# Designing a minibinder against a Pseudonocardiaceae methyltransferase-like protein

The target is a methyltransferase-like protein from Pseudonocardiaceae, possibly a single domain of it. Its binding site is largely helical, with adjoining loops and strands, and mixes aromatic and aliphatic side chains with polar ones.

Target sequence: MESIFDALAHGRPLHHGYWAGGYREDAGATPWSDAADQLTDLFIDKAALRPGAHLFDLGCGNGQPVVRAACASGVRVTGITVNAQHLAAATRLANETGLAGSLEFDLVDGAQLPYPDGFFQAAWAMQSVVQIVDQAAAIREVHRILEPGGRFVLGDIITRVRLPEEYAAVWTGTTAHTLNSFTALVSEAGFEILEVTDLTAQTRCMVSWYVDELLRKLDELAGVEPAAVGTYQQRYLGDIAAKHGPGPAQLIAAVAEYRKHPDYARNEESMGFMLLQARKKQS

Starting binder, 90 residues in four helices: MSDDDDDEERRRRINRLFNRAVRIRRRVRRGGDDDDIDAVLIDIGDFFLELIKDMDDEDSFFLPFLFYLLIEIFKNNDKFQDFFFDLFDD

Here is the predicted structure of the unmutated complex.
């Protein structure tokens, strides 16, 4: 049986990275893989997990976060996903790490959960609610399946400005939330809100982080050989295209061009990330 | 250009962006083969470039949507994940 350390070394969580002092201040000193695990560790801390507790994971991804939780806290986990490839990956990871007796994964839509009232001691949603069509129904179901006093930890992408209604409808068929409207969504499902934290300065999506790293390299080159910057970038994109195909190269080129747009700074400020800690009331 | 003409052009732009985003999301959620992921990434890149070229203050509200598309591609496609991990891994 492969060791749990070998399995953890080959996979990465599917959510944002977390830098406690801020990702800009870190300036690339902490690699993405460590930062992704640091967000998972923050959820583990905030969920107040105890050995033997049963954790519900709304949107389990590839299973890396729940394996880490089981190892760190001795919890049992039931995770759900609508993605069959994620289900297969999470199940494979549980078998490879020897945790198949503690980890369960189900292919389930979040709006009607096939679990009894009060079945779980804790729950979390790591960057998953933003992808759910009926978010209110899903959060009400999480509330139903939690025992009284059970903790719910939600971390997700937010908009920092109120979007005009016609633009909000384009947001992949789901409702865009500010920090305040996301908090209200959870409170209206019956939860007591314990703490809400704006983690925008401490979190970064994977793609943005890697583009930040490229741009940092280009800025260094501009300081010592400015005439070579365009040639370096063109060669870099060409190497990506040769190695990985035209799609990845086109994406990197487009994002780099976006960073030049005069509205970039304002647009970057229009989104963020929040962490919310809630509890099902005792009565 | 009249206020009515400006409103119609804005509505058509929003409808184009909406239909394109929905199409991209459907392709990503299906988790197609290798050929599909390259086509999706090209379409996303072209979407970025089109938005940037013609973007005005109100169109900038689509940028959080583009970040969600990238995150969703990352979460739903192992080849995309492998690409980024391989590109910047030690």
């Amino acid at each position: 049986m492969e060791s749990i350390f070998d399995a953890l070394a080959h996979g990465r969580p599917l959510h944002h990275g977390y830098w406690a002092g801020g990702y800009r201040e870190d300036a690339g000193a902490t690699p993405w893989s460590d930062a992704a695990d640091q967000l998972t560790d923050l959820f583990i801390d905030k969920a107040a997990l105890r050995p033997g507790a049963h954790l519900f994971d709304l949107g389990c991804g590839n299973g890396q976060p729940v394996v880490r939780a089981a190892c760190a806290s001795g919890v049992r986990v039931t995770g759900i996903t609508v993605n069959a490839q994620h289900l297969a990956a999470a199940t494979r990871l549980a078998n490879e790490t020897g945790l198949a007796g503690s980890l369960e994964f189900d292919l389930v839509d979040g709006a009607q959960l096939p679990y009894p009232d009060g079945f779980f001691q804790a729950a979390w949603a790591m960057q998953s609610v933003v992808q759910i069509v009926d978010q209110a129904a899903a959060i009400r179901e999480v509330h139903r399946i939690l025992e009284p006093g059970g903790r719910f930890v939600l971390g997700d992408i937010i908009t920092r400005v109120r979007l005009p209604e016609e633009y909000a409808a384009v947001w992949t068929g789901t409702t865009a939330h500010t920090l305040n409207s996301f908090t209200a969504l959870v409170s209206e499902a019956g939860f007591e809100i314990l703490e809400v934290t704006d983690l925008t300065a401490q979190t970064r999506c994977m793609v943005s982080w890697y583009v930040d790293e490229l741009l940092r390299k280009l800025d260094e080159l501009a300081g010592v050989e400015p005439a070579a910057v365009g040639t370096y970038q063109q060669r870099y994109l060409g190497d990506i295209a040769a190695k990985h195909g035209p799609g990845p190269a086109q994406l990197i080129a487009a994002v780099a061009e976006y960073r030049k747009h005069p509205d970039y700074a304002r647009n970057e400020e229009s989104m963020g990330f929040m962490l919310l800690q809630a509890r099902k009331k005792q009565s | 250009m009249s206020d009515d003409d400006d409103d119609e052009e804005r509505r058509r732009r929003i409808n184009r962006l909406f239909n394109r985003a929905v199409r991209i999301r459907r392709r990503v959620r299906r988790g197609g083969d290798d050929d599909d992921i390259d086509a999706v990434l090209i379409d996303i890149g072209d979407f970025f470039l089109e938005l940037i070229k013609d973007m005005d203050d109100e169109d900038s509200f689509f940028l959080p949507f583009l970040f969600y598309l990238l995150i969703e591609i990352f979460k739903n496609n192992d080849k995309f994940q492998d690409f980024f991990f391989d590109l910047f891994d030690d």

Every structure and binding effect described here is computed, not measured. Mutations are always in the binder, and each variant is compared with the baseline, the best design up to that point.

## 1. Positions 80 and 86

Changing F to L at position 80 and D to A at position 86 seems to diminish predicted affinity. In the baseline, these helix 4 residues rest against target L251 and H244, respectively. Smaller side chains may loosen that packing, but the variant cannot be placed reliably, so its contacts are unknown.

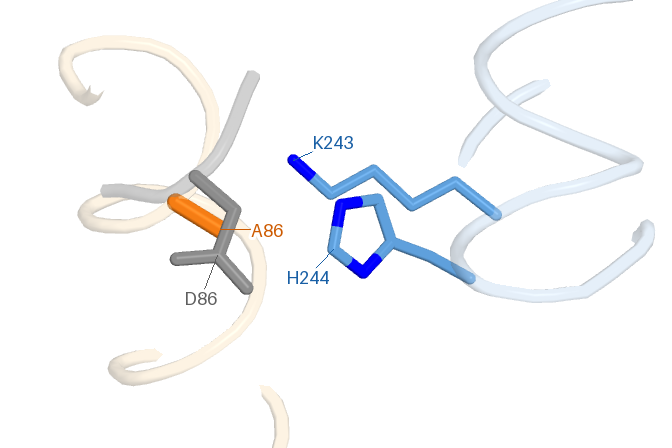
D to A at position 86 beside target K243 and H244, with the old side chain gray, the new one orange and target residues blue. Dashes in these pictures mark polar contacts in a single prediction; the discussion ignores those that don't recur across predictions.

## 2. Positions 46 and 64

For the variant with D to E at position 46 and P to F at position 64, the interface is predicted to bind worse. Binder D46 in helix 2 hydrogen-bonds to target Q250, and binder P64 in helix 3 sits against target W171 and M271. The larger replacements may not fit, though the variant's placement is too uncertain to tell.

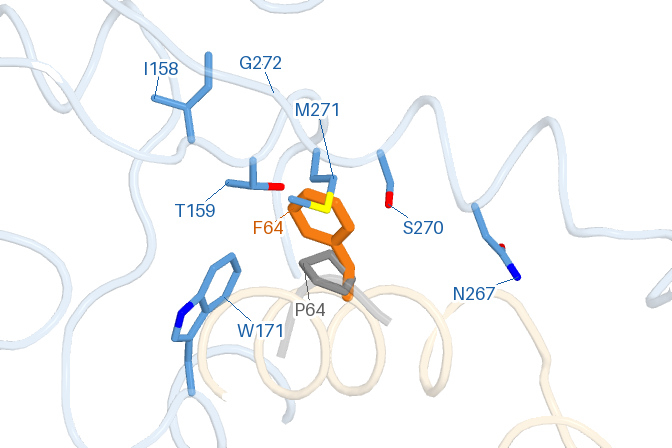
P to F at position 64, overlaid on the baseline pose near target W171 and M271.

## 3. Positions 48, 67 and 88

Upon mutation of F to I at position 48, F to H at position 67 and F to M at position 88, the complex is predicted to form far more readily. Binder I48 keeps target A254 but gives up V255 and Y258. Binder H67 keeps target C205 and adds M271. In helix 4, the flexible M88 trades target Y210 for W32, M206 and W209, while binder L87 takes over Y210.

Binder N15 and R25 also gain hydrogen bonds to target Y167 and T174, although binder Y68 loses target W171. Broader hydrophobic coverage by helix 4 may contribute, but no mutation can be credited alone. All three enter the baseline.

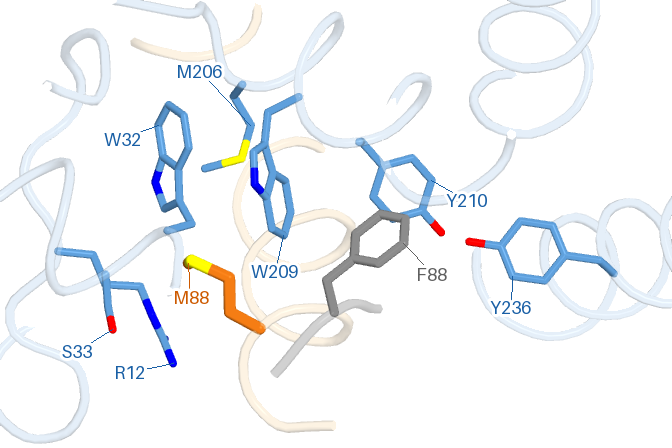
F to M at position 88, with target W32, M206, W209 and Y210.

## 4. Positions 38, 45 and 48

Changing D to E at position 38, G to M at position 45 and I to A at position 48 seems to diminish predicted affinity sharply. Along the baseline's helix 2, D38 hydrogen-bonds to the backbone of target G247, G45 grazes target Q250, L251 and A254, and I48 meets target A254. The variant has no dependable pose. Methionine may crowd the space that glycine leaves, but either other mutation could also matter.

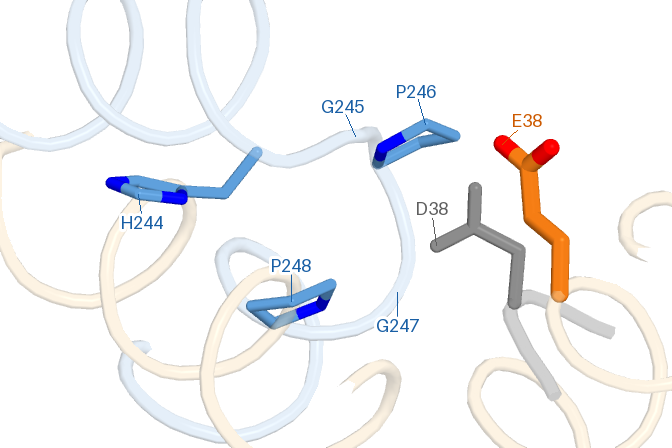
D to E at position 38, overlaid on the baseline pose near target G245, P246 and G247.

## 5. Positions 52 and 64

For the variant with I to L at position 52 and P to L at position 64, the interface is predicted to bind better. Binder L52 retains packing against target E257, Y258 and H261, without the earlier backbone hydrogen bond to H261. Binder L64 reaches target W171 as well as M271, the proline's only partner in this baseline.

Binder F62 and Y68 gain contacts with target Y167 and M271, while binder N15 and F18 lose Y167 and binder L63 loses target N267. Replacing proline plausibly steadies helix 3 and adds nonpolar surface, though that mutation is not tested alone. Both mutations join the baseline.

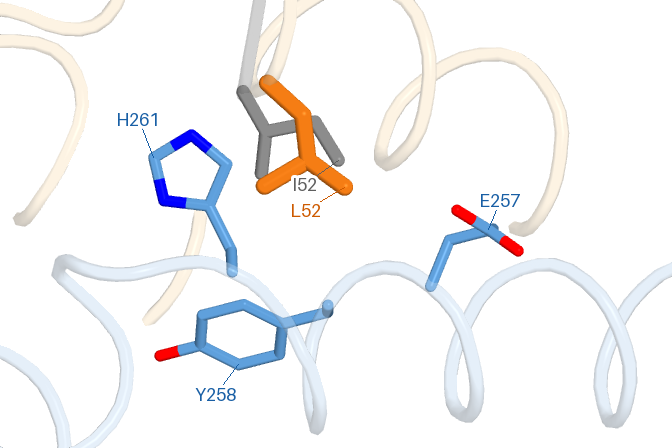
I to L at position 52, with target E257, Y258 and H261.

## 6. Positions 14, 57 and 83

Changing I to V at position 14, D to E at position 57 and F to I at position 83 seems to leave predicted affinity intact. Binder position 14 only brushes target Y167 either way, and E57 comes just within reach of target R266. Binder I83 keeps target H244 and P248 but loses I240 and I252. Binder D86 may compensate through a new salt bridge to target K243 and a hydrogen bond to H244. The baseline stays.

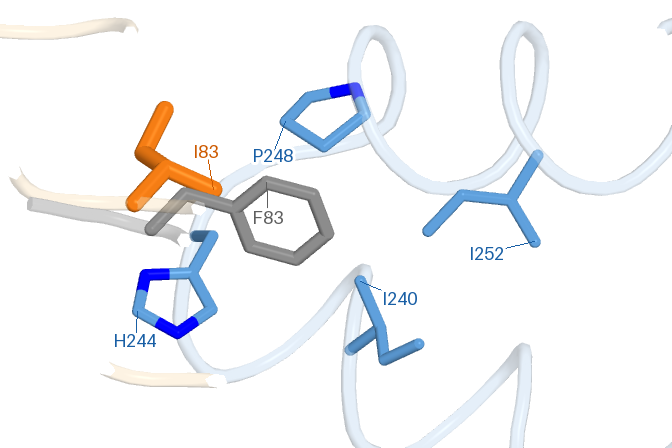
F to I at position 83, with target I240, H244, P248 and I252.

## 7. Positions 41 and 42

Upon mutation of L to F at position 41 and I to E at position 42, the complex is predicted to form less readily. Binder F41 adds target L251 to its contacts with G247 and P248. However, binder E42 only skims target G247 and Q250, where isoleucine covers P246 and G247. A carboxylate probably suits this nonpolar turn poorly. Binder Y68 and I71 also lose target M271 and I157, and despite some new packing elsewhere, neither mutation is kept.

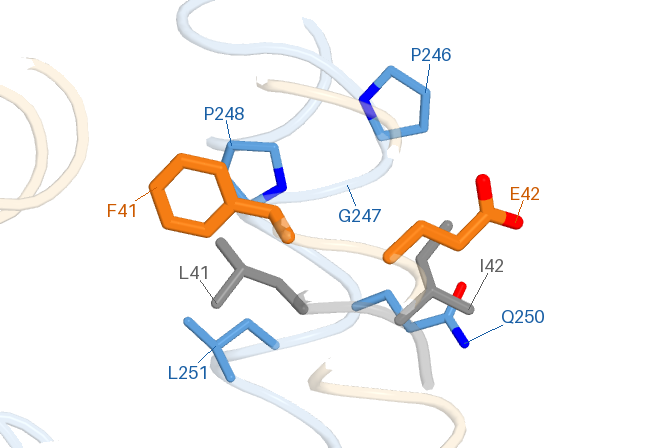
L to F at position 41 and I to E at position 42, with target P246, G247, P248 and L251.

## 8. Positions 76 and 83

For the variant with N to T at position 76 and F to Y at position 83, the interface is predicted to bind far worse. Binder N76 hydrogen-bonds to target N83, and binder F83 nestles among target I240, H244, P248 and I252. Neither replacement holds a steady contact. Threonine may be too short for the bond, and the tyrosine hydroxyl may be costly to bury. Both are dropped.

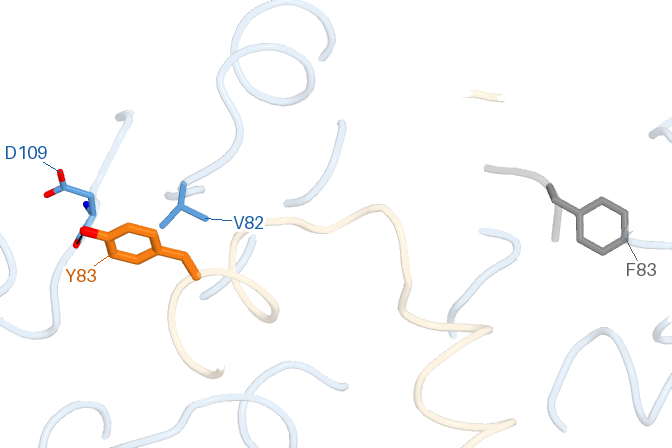
F to Y at position 83, with the baseline binder overlaid on the variant's pose and target V82 and D109 drawn.

## 9. Positions 73, 74 and 88

Upon mutation of I to L at position 73, F to I at position 74 and M to F at position 88, the complex is predicted to form less readily. Position 73 has no lasting target contact either way. Binder I74 keeps target M206 but loses L14, perhaps for lack of reach. Binder F88 exchanges target R12 for W209 and Y210. The salt bridge from binder D89 to R12 disappears, while binder D86 gains one to target K243. The baseline is unchanged.

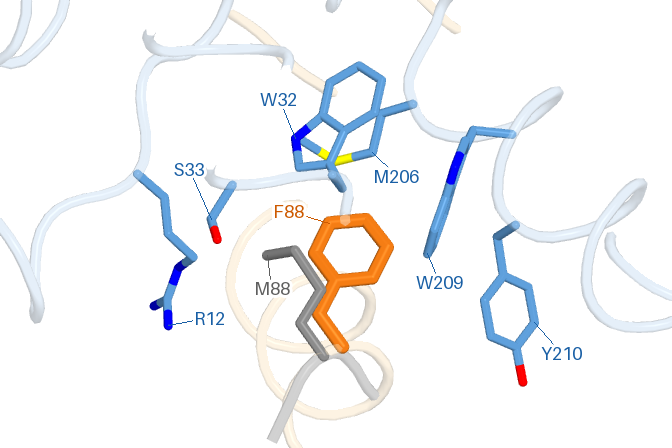
M to F at position 88, with target R12, W32, M206, W209 and Y210.

## 10. Positions 45, 74 and 75

Changing G to A at position 45, F to I at position 74 and K to M at position 75 seems to diminish predicted affinity. Binder A45 presses on target Q250, which loses its hydrogen bond to binder D46. Binder I74 again loses target L14, this time gaining V207. Binder M75 lies against target L14, Q127 and Q131 but lacks lysine's hydrogen bond to the Q127 backbone. The added contacts apparently do not repay these losses, and the variant is set aside.

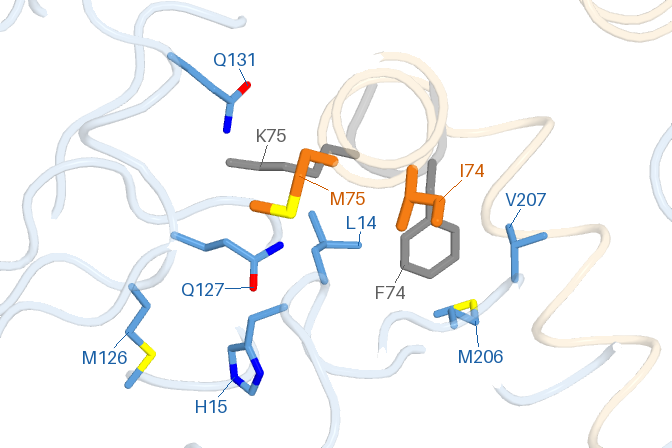
K to M at position 75 and F to I at position 74, with target L14, Q127, Q131, M206 and V207.

## 11. Positions 15 and 57

For the variant with N to D at position 15 and D to E at position 57, the interface is predicted to bind far worse. Neither baseline residue contacts the target consistently, and the variant has no reliable placement, so contacts do not explain the result. Since E57 is tolerated in variant 6, suspicion leans toward D15. Neither is kept.

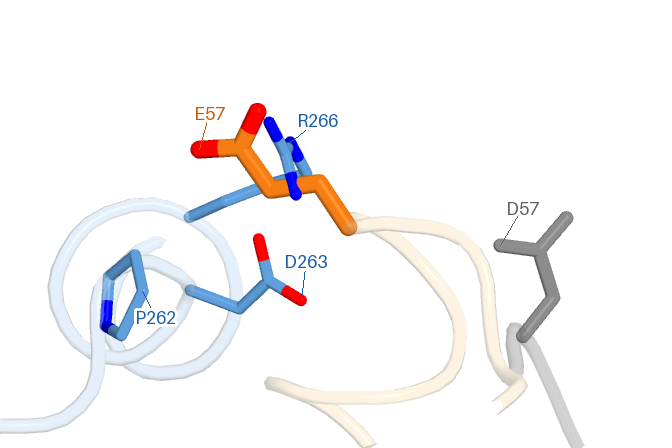
D to E at position 57, overlaid on the baseline pose near target P262, D263 and R266.

## 12. Positions 82, 83 and 87

Upon mutation of D to E at position 82, F to I at position 83 and L to I at position 87, the complex is predicted to form about as readily. Binder E82 grazes target L8, and I83 again gives up target I240 and I252. Binder I87 keeps target Y210 and adds I240 and H244, while binder D86 bonds to target K243 and H244. These shifts may cancel out, and the baseline stands.

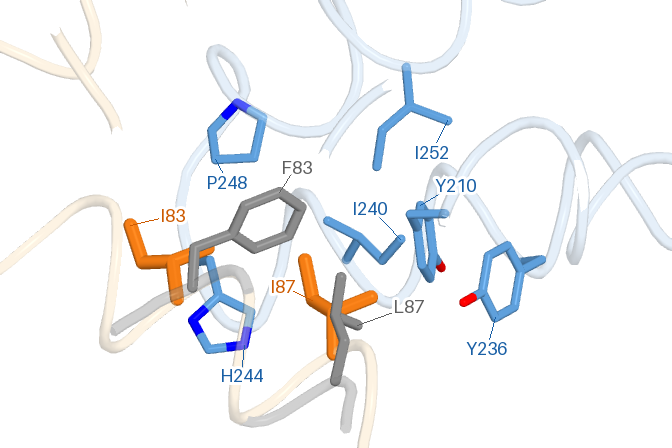
F to I at position 83 and L to I at position 87, with target Y210, I240, H244 and I252.

## 13. Positions 22 and 88

Changing V to Q at position 22 and M to F at position 88 seems to leave predicted affinity intact. Binder Q22 gains only a light touch on target A169 and V170. Binder F88 meets target R12, W32 and M206, as methionine does, and the salt bridges swap as in variant 9. This suggests that F88 alone does not explain that variant's decline. Neither mutation is adopted.

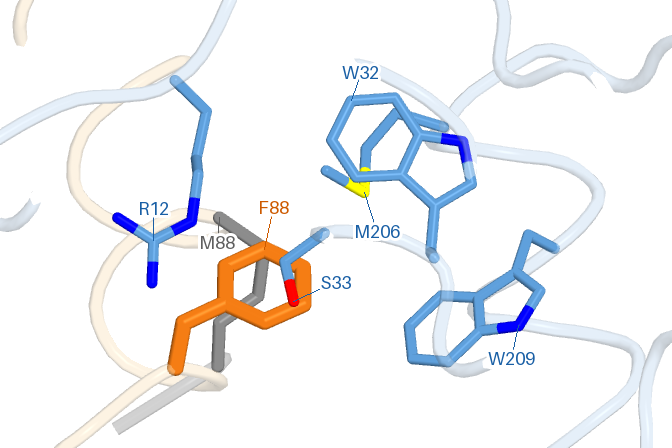
M to F at position 88, with target R12, W32 and M206.

## 14. Positions 38, 64 and 67

For the variant with D to Q at position 38, L to F at position 64 and H to L at position 67, the interface is predicted to bind far worse. In the baseline, D38 bonds to the target G247 backbone, L64 and H67 share target M271, and L64 also meets target W171. No trustworthy pose emerges. As in variant 2, F64 may be too bulky. The baseline is retained.

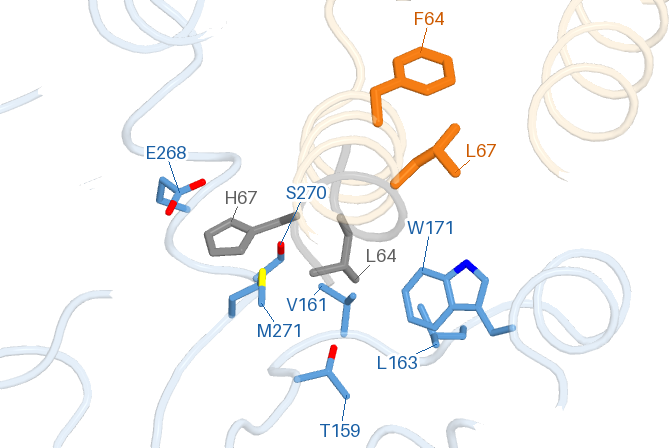
L to F at position 64 and H to L at position 67, overlaid on the baseline pose near target W171 and M271.

## 15. Positions 38, 62 and 67

Upon mutation of D to Q at position 38, F to A at position 62 and H to F at position 67, the complex is predicted to form far less readily. Binder Q38 still bonds to the target backbone, at H244 as well as G247. Binder A62 loses target Y167, and F67 meets target Y258 instead of M271. The binder shifts, losing packing on target L14, H16 and G247, possibly because helix 3 is less well anchored. None of the mutations is kept.

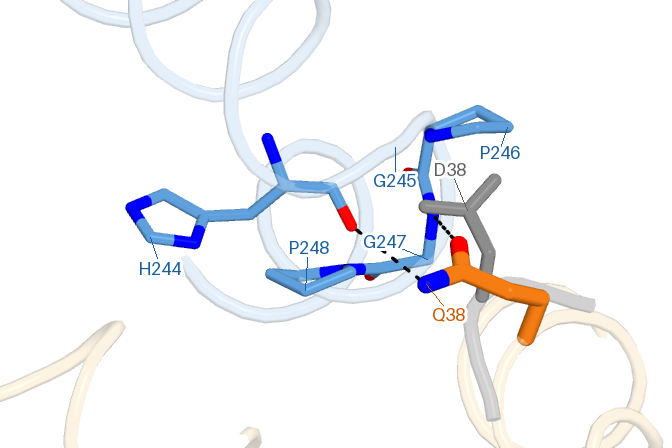
D to Q at position 38, with target H244, G245, P246 and G247.

## The resulting design

The best design is variant 5, predicted to bind far better than the start. It carries I48, H67 and M88 from variant 3, plus L52 and L64.

Final sequence: MSDDDDDEERRRRINRLFNRAVRIRRRVRRGGDDDDIDAVLIDIGDFILELLKDMDDEDSFFLLFLHYLLIEIFKNNDKFQDFFFDLMDD

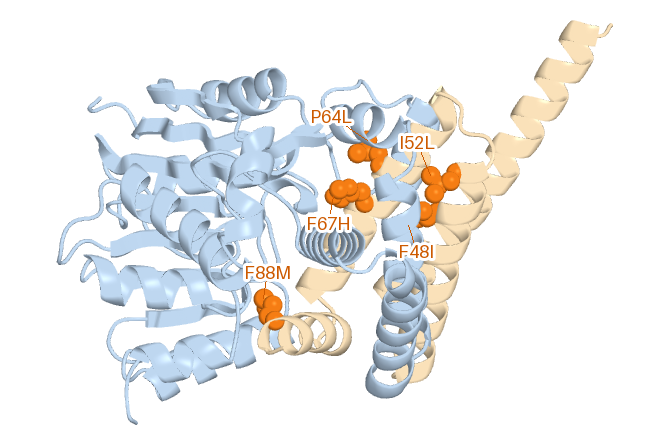
The final complex, with the target pale blue, the binder pale orange and side chains that differ from the start as orange spheres.

## What the predictions favor

Because mutations come in groups, these preferences are inferences. The predictions favor a largely hydrophobic helix 3, with L64, F65 and Y68 around target W171, H67 against target M271, F61 and F62 on target Y167, and F74 spanning target L14 and M206. Polar K75 and N76 on the binder add hydrogen bonds.

On helix 2, they favor aspartates at 38 and 46 for hydrogen bonding, glycine at 45, and aliphatic side chains at 41, 42, 48 and 52. Helix 4 does best with nonpolar residues at 80, 83, 87 and 88, with room for F or I at 83 and M or F at 88.

Variants with weaker predicted binding suggest avoiding added charge at 15 or 42, longer side chains at 38 or 45, phenylalanine at 64, tyrosine at 83, and loss of the aromatic rings at 62 and 74.